# Sequence Changes in a Nanobody Against a Guanylate Cyclase Domain-Containing Protein

The target was a guanylate cyclase domain-containing protein from a Poribacteria bacterium, and the binder was a nanobody. Residues are numbered sequentially along each chain as shown.

Target sequence: MKVILLSIDVHKFNLFAQQQSNSETKNFLIGYYKNIKNELPNDTWSVVKTIGDCVLLKCEAVLTPEQELVIKDLYWRISKKYTVAFNYRECEIELAAISIASYYCNDVFGKDVCNLFLKDENTFSLG

Starting nanobody: QVQLQESGGGSVQAGGSLRLSCVASGSTDSISVTDWYRQAPGKQRELVAGILRSGVTNYGDFVKGRFTISRDNAKNTVYLQMDSLKPEDTAVYYCAARLQRGVTVSDDYWGHGTQVTVSS

A model of the two together, with the target as the first chain:
């Protein structure tokens, strides 16, 4: 399926985490995740997963100039509270719920997911 | 520990132009976002324009392309170019800055405001 994937990362998060207790780092991340979730532009946007400070969002749409304005507005609103970088692109993906022994998650799969994190030539960045 | 000073306000006829300046001093390297707000008598304060350290800008819906925010880092100055002014733009215009504090952006600093008056 074709989606927009958007990764949100906190600048210098590892340095911050090394200077804080694990409890303080947890409390920061909970607040950060809640702020991102509360700022989602509409119901076509959803959280795929988090890995520490990285929040991966998807939108079931093609990347148009109108969607780039939506992403820029989200970047504006998150950046007023957090020092973040956005990386986004159109991706062809597979969705799956994964169950491996006692582990369960939902995730996205495909070479374009790798291309997003490699920041290839079709990946756009804010911050 | 940032001080903001607005200038460039005044009176102008409808259709005219003004350029507001916001000069920052103190710990200016920590500024993450600089905004222009306005407040007319009896109305709530509203965002006019903002600029992030990254250079990304945003505008209030009422601006409709008439205003442009810009920044000169060498002068620690943020400008608001206001064109095609209407009587409805009459307000006190405030510069505000928020500071980067590690991974967060917080600590609001405000200027004293500059009056803009647009006559018919």
């Amino acid at each position: 399926m074709k989606v927009i994937l958007l990764s949100i990362d906190v600048h210098k998060f590892n340095l911050f985490a090394q200077q804080q207790s694990n409890s303080e780092t947890k409390n920061f991340l909970i607040g950060y995740y809640k702020n991102i979730k509360n700022e989602l532009p509409n119901d076509t946007w959803s959280v795929v997963k988090t890995i520490g400070d990285c929040v991966l969002l998807k939108c079931e749409a093609v990347l148009t100039p109108e969607q780039e304005l939506v992403i820029k507005d989200l970047y504006w609103r998150i950046s007023k509270k957090y020092t973040v970088a956005f990386n986004y692109r159109e991706c062809e993906i597979e969705l799956a719920a994964i169950s491996i022994a006692s582990y369960y998650c939902n995730d996205v799969f495909g070479k374009d997911v790798c291309n997003l994190f490699l920041k290839d030539e079709n990946t756009f960045s804010l911050g | 520990q940032v001080q903001l000073q607005e200038s460039g306000g005044g009176s102008v006829q409808a259709g005219g132009s003004l350029r507001l300046s916001c000069v920052a001093s103190g710990s200016t390297d920590s500024i993450s976002v600089t905004d222009w707000y306005r407040q007319a008598p009896g109305k709530q304060r509203e965002l006019v324009a903002g600029i992030l350290r990254s250079g990304v800008t945003n505008y209030g819906d009422f601006v409709k392309g008439r205003f442009t925010i810009s920044r000169d880092n060498a002068k620690n100055t943020v400008y608001l170019q206001m064109d095609s002014l209407k009587p409805e733009d009459t307000a006190v215009y405030y510069c505000a800055a928020r500071l980067q504090r590690g991974v967060t952006v917080s600590d609001d600093y405000w200027g004293h405001g500059t009056q803009v008056t647009v006559s018919s």

Nothing here was measured at the bench: the structures are predictions, and each verdict on a swap is a computed judgement of the modelled interface.

## 1. Thr104Ile with Val105Gln

The starting design was the first incumbent, the design each candidate had to beat. This candidate changed two neighbours in the third complementarity-determining loop (CDR3). In the incumbent, the binder's Thr104 lay against the target's Tyr82. Val105 contacted Lys80, Lys81 and Tyr82 and paired with Lys81, backbone to backbone.

As far as binding the target goes, the pair was predicted to be detrimental, and the incumbent stayed. Ile104 still met Tyr82. Gln105 kept the contacts of Val105 and added hydrogen bonds from its side chain to the backbone of Ser79 and Tyr82, and another to Thr83. Elsewhere, the binder's Ser54 lost its hydrogen bond to Tyr75, and the backbone of Val103 lost one to Thr83. Those losses may have offset the gains, though the two swaps cannot be told apart.

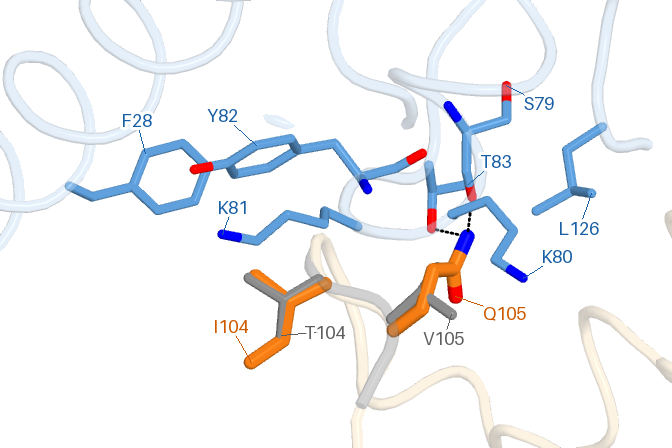
Close-up of Thr104Ile and Val105Gln, with the old side chains in gray, the new ones in orange and target residues, including Lys80, Lys81, Tyr82 and Thr83, in blue. In every panel, a dashed line is a polar contact in that particular model; only those that persist from model to model count as bonds in the text.

## 2. Thr104Leu with Val105Asp

The same two CDR3 positions were changed again, from the same incumbent. Thr104 still faced the target's Tyr82, and Val105 still lay over Lys80, Lys81 and Tyr82 with its backbone pairing to Lys81. Leucine made position 104 larger and nonpolar, while aspartate put a negative charge at 105.

Thr104Leu with Val105Asp in the binder was predicted to weaken binding to the target, and by a large margin. The incumbent was kept. The model no longer placed the binder reliably, so no new contacts can be described. An acid close to two lysines might have been expected to find a partner, so simple charge matching does not explain the result.

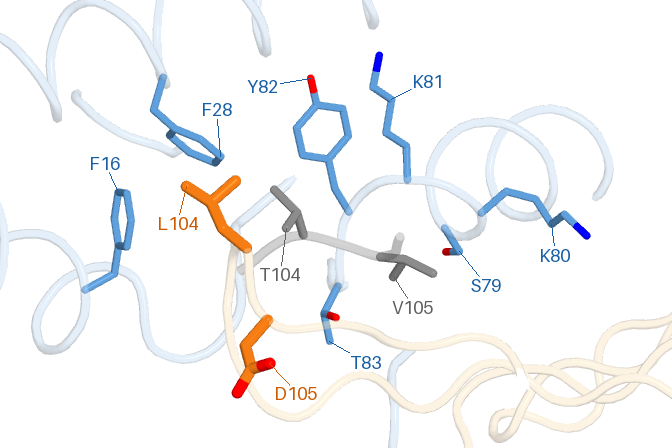
Close-up of Thr104Leu and Val105Asp, with the target's Lys80, Lys81, Tyr82 and Thr83 among the residues drawn.

## 3. Thr57Pro

Thr57 sits in the second loop, CDR2. In the incumbent it made only slight contact with the target's Lys72 and Trp76. The swap replaced a small polar residue with a rigid one.

The verdict on Thr57Pro was reduced binding, again as a prediction, and the swap was not carried forward. Pro57 retained a light contact with Trp76 but none with Lys72. So small a change at the surface hardly accounts for the drop. Proline's restricted backbone may have disturbed the loop, but the contacts do not show this.

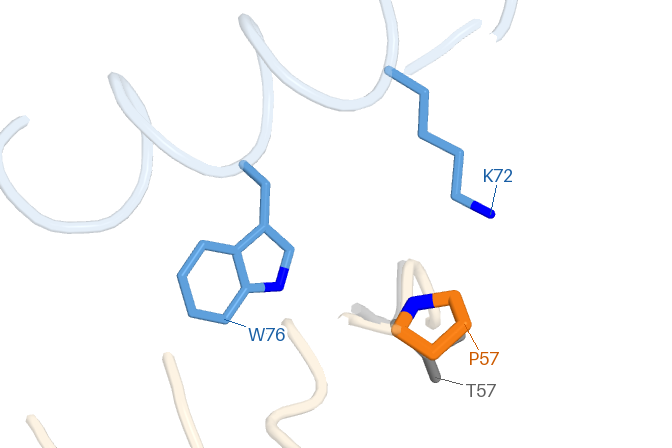
Close-up of Thr57Pro beside the target's Lys72 and Trp76.

## 4. Leu52Ile with Gly102Glu

This candidate paired a conservative swap in CDR2 with a drastic one in CDR3. The binder's Leu52 rested against the target's Tyr75, Trp76 and Ser79. Gly102, with no side chain, only grazed Thr83. Isoleucine kept position 52 nonpolar and changed its shape, whereas glutamate brought both bulk and negative charge to 102.

With both swaps in place, the incumbent was predicted to remain the better binder of the target, by a wide margin. It therefore stood unchanged. The modelled arrangement was too uncertain for any new contact to be read. Glutamate is much the larger chemical change and may have been the main problem, but nothing here separates it from the swap at 52.

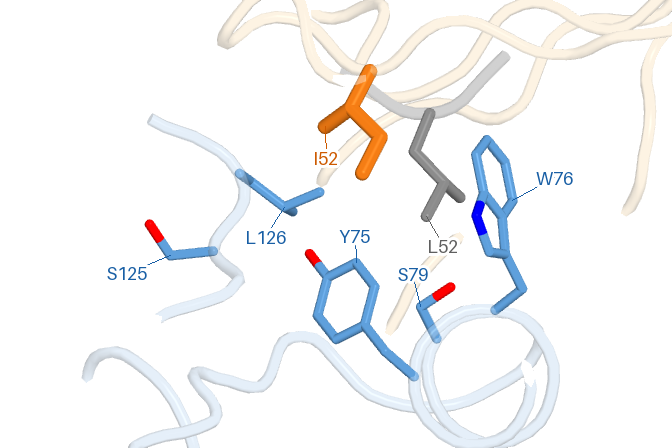
Close-up of Leu52Ile, with the target's Tyr75, Trp76 and Ser79 among the residues drawn.

## 5. Ser54Asn with Arg98Lys

Here one swap fell in CDR2 and the other in CDR3. The binder's Ser54 made a hydrogen bond to the target's Tyr75. Arg98 used its side chain to bond to the backbone of Lys80. Asparagine is a longer polar residue than serine, and lysine keeps the positive charge of arginine.

Binding strength for this candidate seemed, by prediction, plainly higher than for the incumbent. Both swaps were carried forward, making a new incumbent. Asn54 held the bond to Tyr75, added one from its side chain to the backbone of Ser125, and touched Leu126. Lys98 lay against Lys80 without the former hydrogen bond. The extra reach of asparagine is a likely source of the gain, although the swap at 98 came with it and was not tested alone.

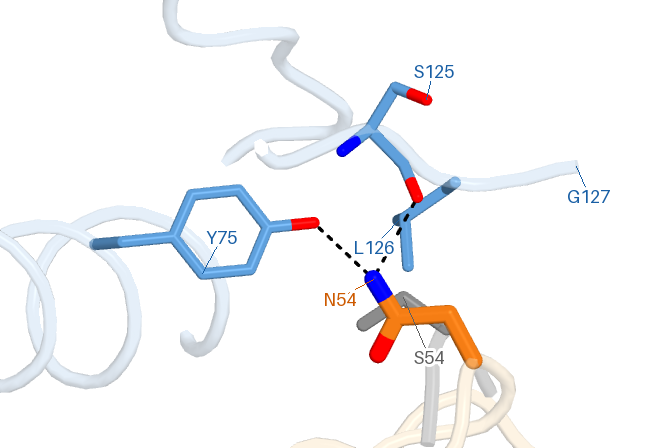
Close-up of Ser54Asn, with the target's Tyr75, Ser125, Leu126 and Gly127 drawn.

## 6. Val103Arg

Val103, in CDR3, met a nonpolar patch on the target formed by Val10, Phe16 and Phe28. Its backbone also paired with the backbone of Thr83 and made a further hydrogen bond to that residue. The swap introduced a long, positively charged side chain.

The predicted affinity conferred by Val103Arg trailed that of the incumbent by a wide margin, so valine was retained. Arg103 still touched Val10, Phe16 and Phe28 and kept the backbone pairing, but the further bond to Thr83 was gone. The probable reason is that a charged group is poorly suited to such nonpolar surroundings, even when the list of neighbours looks almost intact.

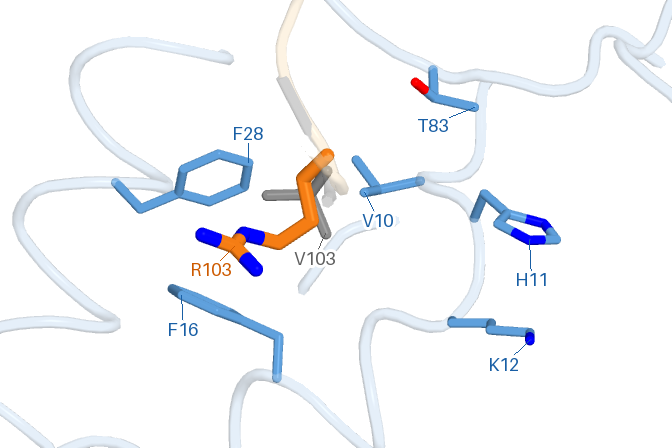
Close-up of Val103Arg, with the target's Val10, Phe16, Phe28 and Thr83 among the residues drawn.

## 7. Val56Phe

Val56 is a CDR2 residue. In the incumbent it contacted the target's Lys72, Tyr75 and Phe124. Phenylalanine kept the position nonpolar while making it larger and aromatic.

As far as binding the target goes, Val56Phe was predicted to be beneficial, and plainly so. It joined the incumbent. Phe56 kept Lys72 and Tyr75 and exchanged Phe124 for Trp76. The binder's Val33 and Asp35 also came into contact with Trp76, while the backbone of Gly102 lost a hydrogen bond to Thr83. Since this swap stood alone, the gain belongs to it. A broad aromatic side chain probably suits the neighbouring Tyr75 and Trp76 better than a small one.

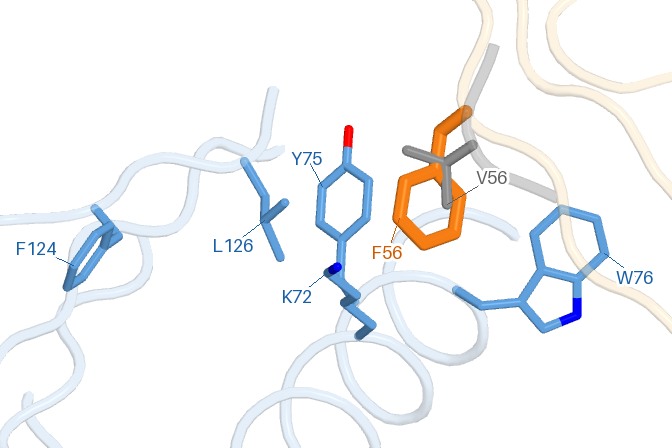
Close-up of Val56Phe, with the target's Lys72, Tyr75, Trp76 and Phe124 among the residues drawn.

## 8. Asp35Glu with Asn58Lys

The first of these swaps lies in CDR1 and the second in CDR2. The binder's Asp35 touched the target's Trp76 and formed a salt bridge with Lys80. Asn58 also lay against Trp76. Glutamate preserved the negative charge on a longer side chain, while lysine gave position 58 a positive charge.

Asp35Glu with Asn58Lys in the binder was predicted to strengthen binding to the target, again plainly. Both were carried into the new incumbent. Glu35 kept both earlier contacts. Lys58 stayed against Trp76 and gained a salt bridge with Asp73. That added pairing of opposite charges is the clearest candidate for the improvement, but the swaps were made together and the credit remains shared.

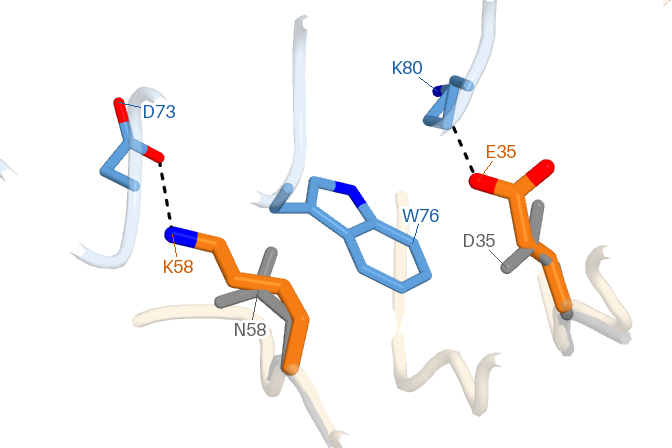
Close-up of Asp35Glu and Asn58Lys beside the target's Asp73, Trp76 and Lys80.

## 9. Asp29Tyr with Glu35Asp

Both positions are in CDR1. The binder's Asp29 had no steady contact with the target, whereas Glu35 touched Trp76 and held a salt bridge with Lys80. The candidate put an aromatic residue at 29 and returned 35 to the shorter acid of the starting design.

The verdict on the pair was reduced binding, as predicted by the model, and neither swap was adopted. Tyr29 found no steady partner. Asp35 kept its salt bridge with Lys80 but lost Trp76. The shorter acid may simply have reached less of the surface, though a contribution from Tyr29 cannot be excluded.

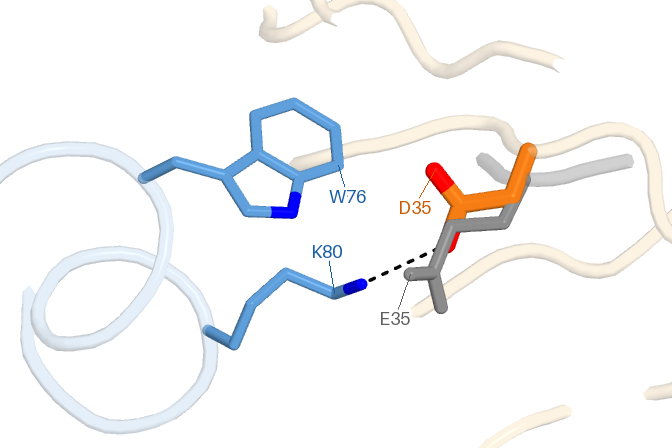
Close-up of Glu35Asp beside the target's Trp76 and Lys80.

## 10. Lys58Tyr with Lys98Arg

This candidate altered two lysines gained earlier. In CDR2, the binder's Lys58 paired with the target's Asp73 and lay against Trp76. In CDR3, Lys98 rested on Lys80. Tyrosine removed the charge at 58, while arginine restored the starting residue at 98.

Had the pair gone ahead, the incumbent would, by prediction, have been far the better binder of the target. It was left as it was. The model gave no dependable placement from which to list contacts. Tyrosine cannot replace the salt bridge to Asp73, but the original Asn58 had none either, so that loss alone does not explain so large a fall.

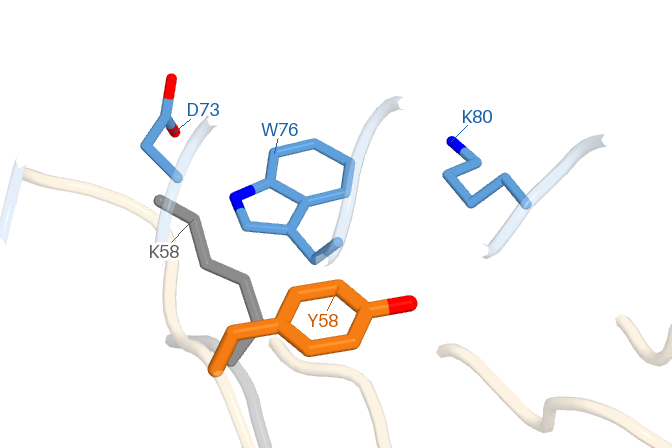
Close-up of Lys58Tyr beside the target's Asp73, Trp76 and Lys80.

## 11. Val103Asp

Val103 was changed again, this time to a small, negatively charged residue. The valine still contacted the target's Val10, Phe16 and Phe28, and its backbone made two hydrogen-bonding contacts with Thr83.

Binding strength for the Val103Asp candidate seemed far lower than for the incumbent, according to the prediction. Valine stayed. Asp103 had no steady contact with the target. Nearby, the binder's Gln100 formed a hydrogen bond to Thr83 in place of its former looser contact, and Val105 lost both its backbone pairing with Lys81 and its contact with Tyr82. As with arginine, a charge probably fits this nonpolar patch badly.

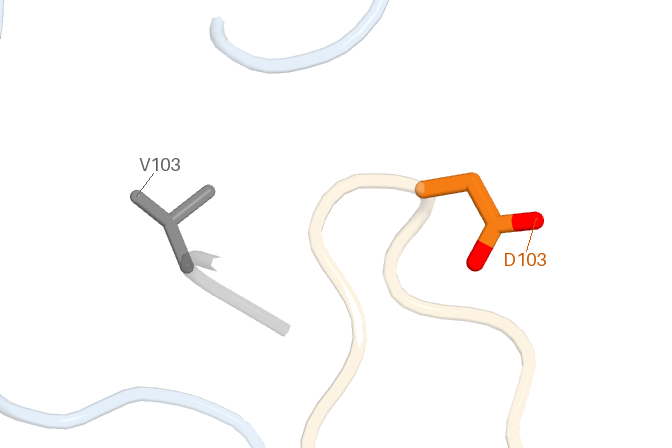
Close-up of Val103Asp, with the old binder laid onto the new pose and no target residue near enough to be drawn.

## 12. Leu52Arg

Leu52, in CDR2, remained in contact with the target's Tyr75, Trp76 and Ser79. The swap exchanged its nonpolar side chain for a longer, positively charged one.

The predicted affinity conferred by Leu52Arg fell far short of the incumbent's, and the swap was dropped. Yet Arg52 kept all three neighbours and made hydrogen bonds to both the backbone and the side chain of Ser79. The binder's Glu35 gained a hydrogen bond to Trp76, and the backbone of Gly102 gained one to Thr83, while Val33 lost contact with Lys80. The likely cost was placing a charge where a nonpolar side chain had met two aromatic residues; the new bonds evidently did not compensate in the prediction.

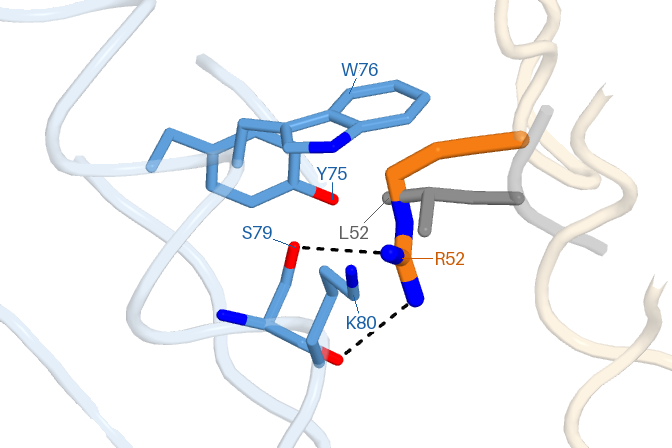
Close-up of Leu52Arg beside the target's Tyr75, Trp76, Ser79 and Lys80.

## 13. Val33Ile with Thr104Glu

In CDR1, the binder's Val33 contacted the target's Trp76 and Lys80. In CDR3, Thr104 now touched Phe28 as well as Tyr82. Isoleucine was a slightly larger nonpolar residue, and glutamate a longer, charged one.

As far as binding the target goes, the pair was predicted to be neutral, and the incumbent was retained. Ile33 and Glu104 kept the same neighbours as the residues they replaced. The unchanged contacts agree with the flat result, though a small gain at one position could have hidden a small loss at the other.

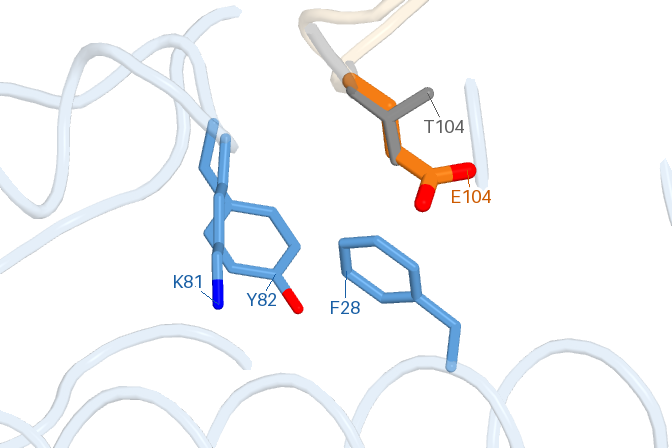
Close-up of Thr104Glu beside the target's Phe28, Lys81 and Tyr82.

## 14. Ser32Ala

Ser32 is in CDR1 and had no steady contact with the target. Alanine removed its hydroxyl group and left a small side chain.

Ser32Ala in the binder was predicted to leave binding to the target about as it was. It was not carried forward. Ala32 likewise made no steady contact, which is probably why the swap mattered so little.

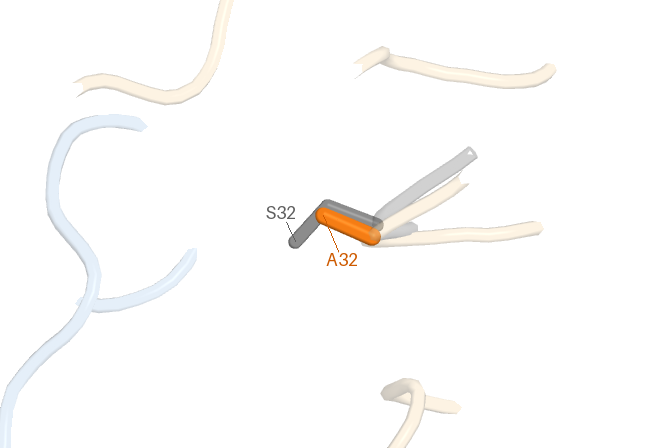
Close-up of Ser32Ala, with no target residue near enough to be drawn.

## 15. Glu35Trp with Gly50His

The binder's Glu35, in CDR1, touched the target's Trp76 and formed the salt bridge with Lys80. Gly50, in CDR2, came only marginally near Trp76. Both swaps added bulk, and the first also removed a negative charge.

The verdict on this candidate was greatly reduced binding, as a prediction, and the incumbent remained. No trustworthy set of new contacts emerged. Tryptophan cannot form a salt bridge with Lys80, which may have contributed, but the effect of histidine at 50 was not isolated.

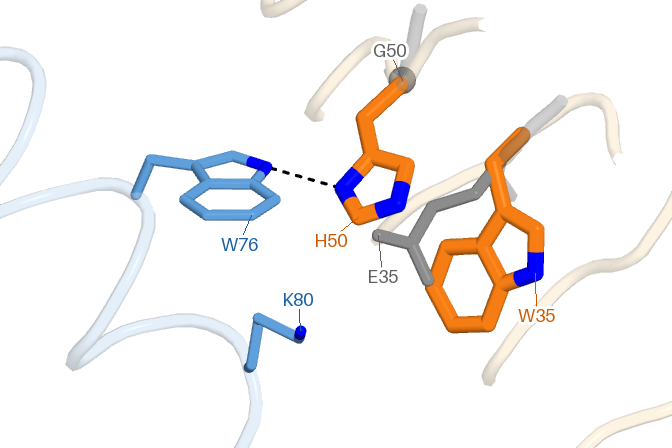
Close-up of Glu35Trp and Gly50His beside the target's Trp76 and Lys80.

## 16. Glu35Lys with Leu52Ala

Position 35 was changed once more, together with position 52. Glu35 still paired with the target's Lys80 and touched Trp76, while Leu52 covered Tyr75, Trp76 and Ser79. Lysine reversed the charge at 35, and alanine cut back the nonpolar side chain at 52.

With these swaps, the incumbent was predicted to stay well ahead as a binder of the target, and it was kept. The binder's placement was again too uncertain to interpret. A lysine facing Lys80 would bring like charges together, a plausible cause of trouble, but the shortened side chain at 52 may have mattered too.

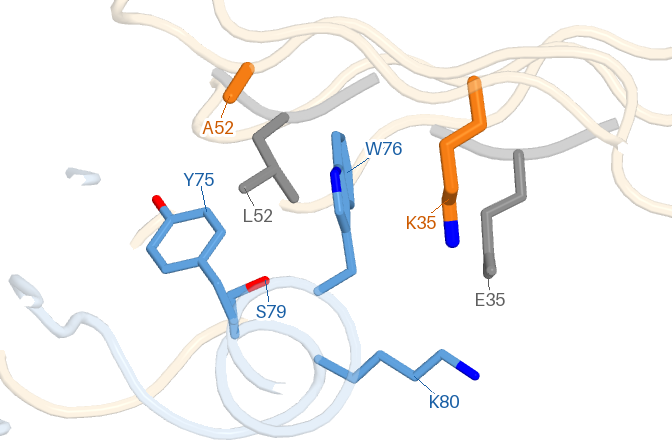
Close-up of Glu35Lys and Leu52Ala beside the target's Tyr75, Trp76, Ser79 and Lys80.

## 17. Val33Gly with Gly102Val

This candidate removed a side chain in CDR1 and added one in CDR3. The binder's Val33 contacted the target's Trp76 and Lys80; Gly102 made only a faint contact with Thr83.

Binding strength seemed, by prediction, far lower than for the incumbent, and neither swap was kept. Gly33 had no steady contact, while Val102 lightly met His11, Lys12, Phe16 and Thr83. Asn54 exchanged its bond to Tyr75 for a side-chain bond to the backbone of Ser125, with contacts to Ser125 and Leu126. Leu52 lost Ser79, and the backbone of Val103 lost a bond to Thr83. Losing the nonpolar side chain at 33 probably hurt, but the share due to Val102 is unknown.

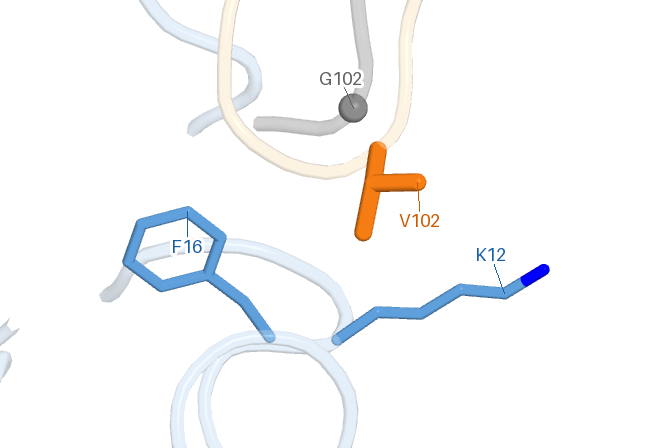
Close-up of Gly102Val beside the target's Lys12 and Phe16.

## The final design

The best design overall was the incumbent formed by Asp35Glu with Asn58Lys, which also carried Ser54Asn, Arg98Lys and Val56Phe. It was predicted to bind far better than the starting nanobody.

Final nanobody: QVQLQESGGGSVQAGGSLRLSCVASGSTDSISVTEWYRQAPGKQRELVAGILRNGFTKYGDFVKGRFTISRDNAKNTVYLQMDSLKPEDTAVYYCAAKLQRGVTVSDDYWGHGTQVTVSS

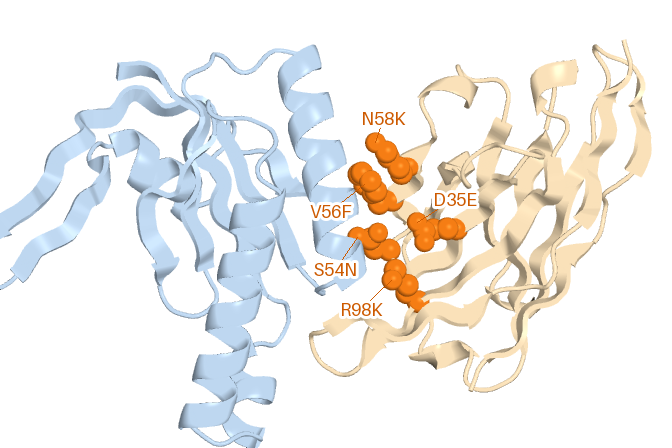
The whole final complex, with the target in pale blue, the binder in pale orange and the side chains that differ from the start shown as orange spheres.

## What this target wants from a binder

The predictions favor a nonpolar centre with matched charges around it. At 103, valine suits the patch of Val10, Phe16 and Phe28; arginine and aspartate each failed badly alone. At 52, leucine is favored against Tyr75 and Trp76. Arginine failed there alone, while isoleucine and alanine failed only in pairs, so their own effects are uncertain. At 56, phenylalanine beat valine on its own.

Position 35 favors an acid facing Lys80, with glutamate tentatively ahead of aspartate. Lysine at 58 can pair with Asp73, and asparagine at 54 can bond to Tyr75, though both arrived in pairs. Position 98 carried a positive charge throughout, and no test settled the choice between lysine and arginine.

Valine at 105 is the safer choice, since glutamine and aspartate both appeared in weaker pairs. Position 33 favors a nonpolar side chain: isoleucine sat in a neutral pair, glycine in a very poor one. Glycine at 102 is best left alone, as is threonine at 57, where proline was predicted to hurt. Position 104 accepted glutamate in a neutral pair, and 32 seems indifferent to losing its hydroxyl.

Above all, the predictions advise against placing charge on the nonpolar patch or judging a swap by its number of hydrogen bonds: Leu52Arg gained several and still fell far behind.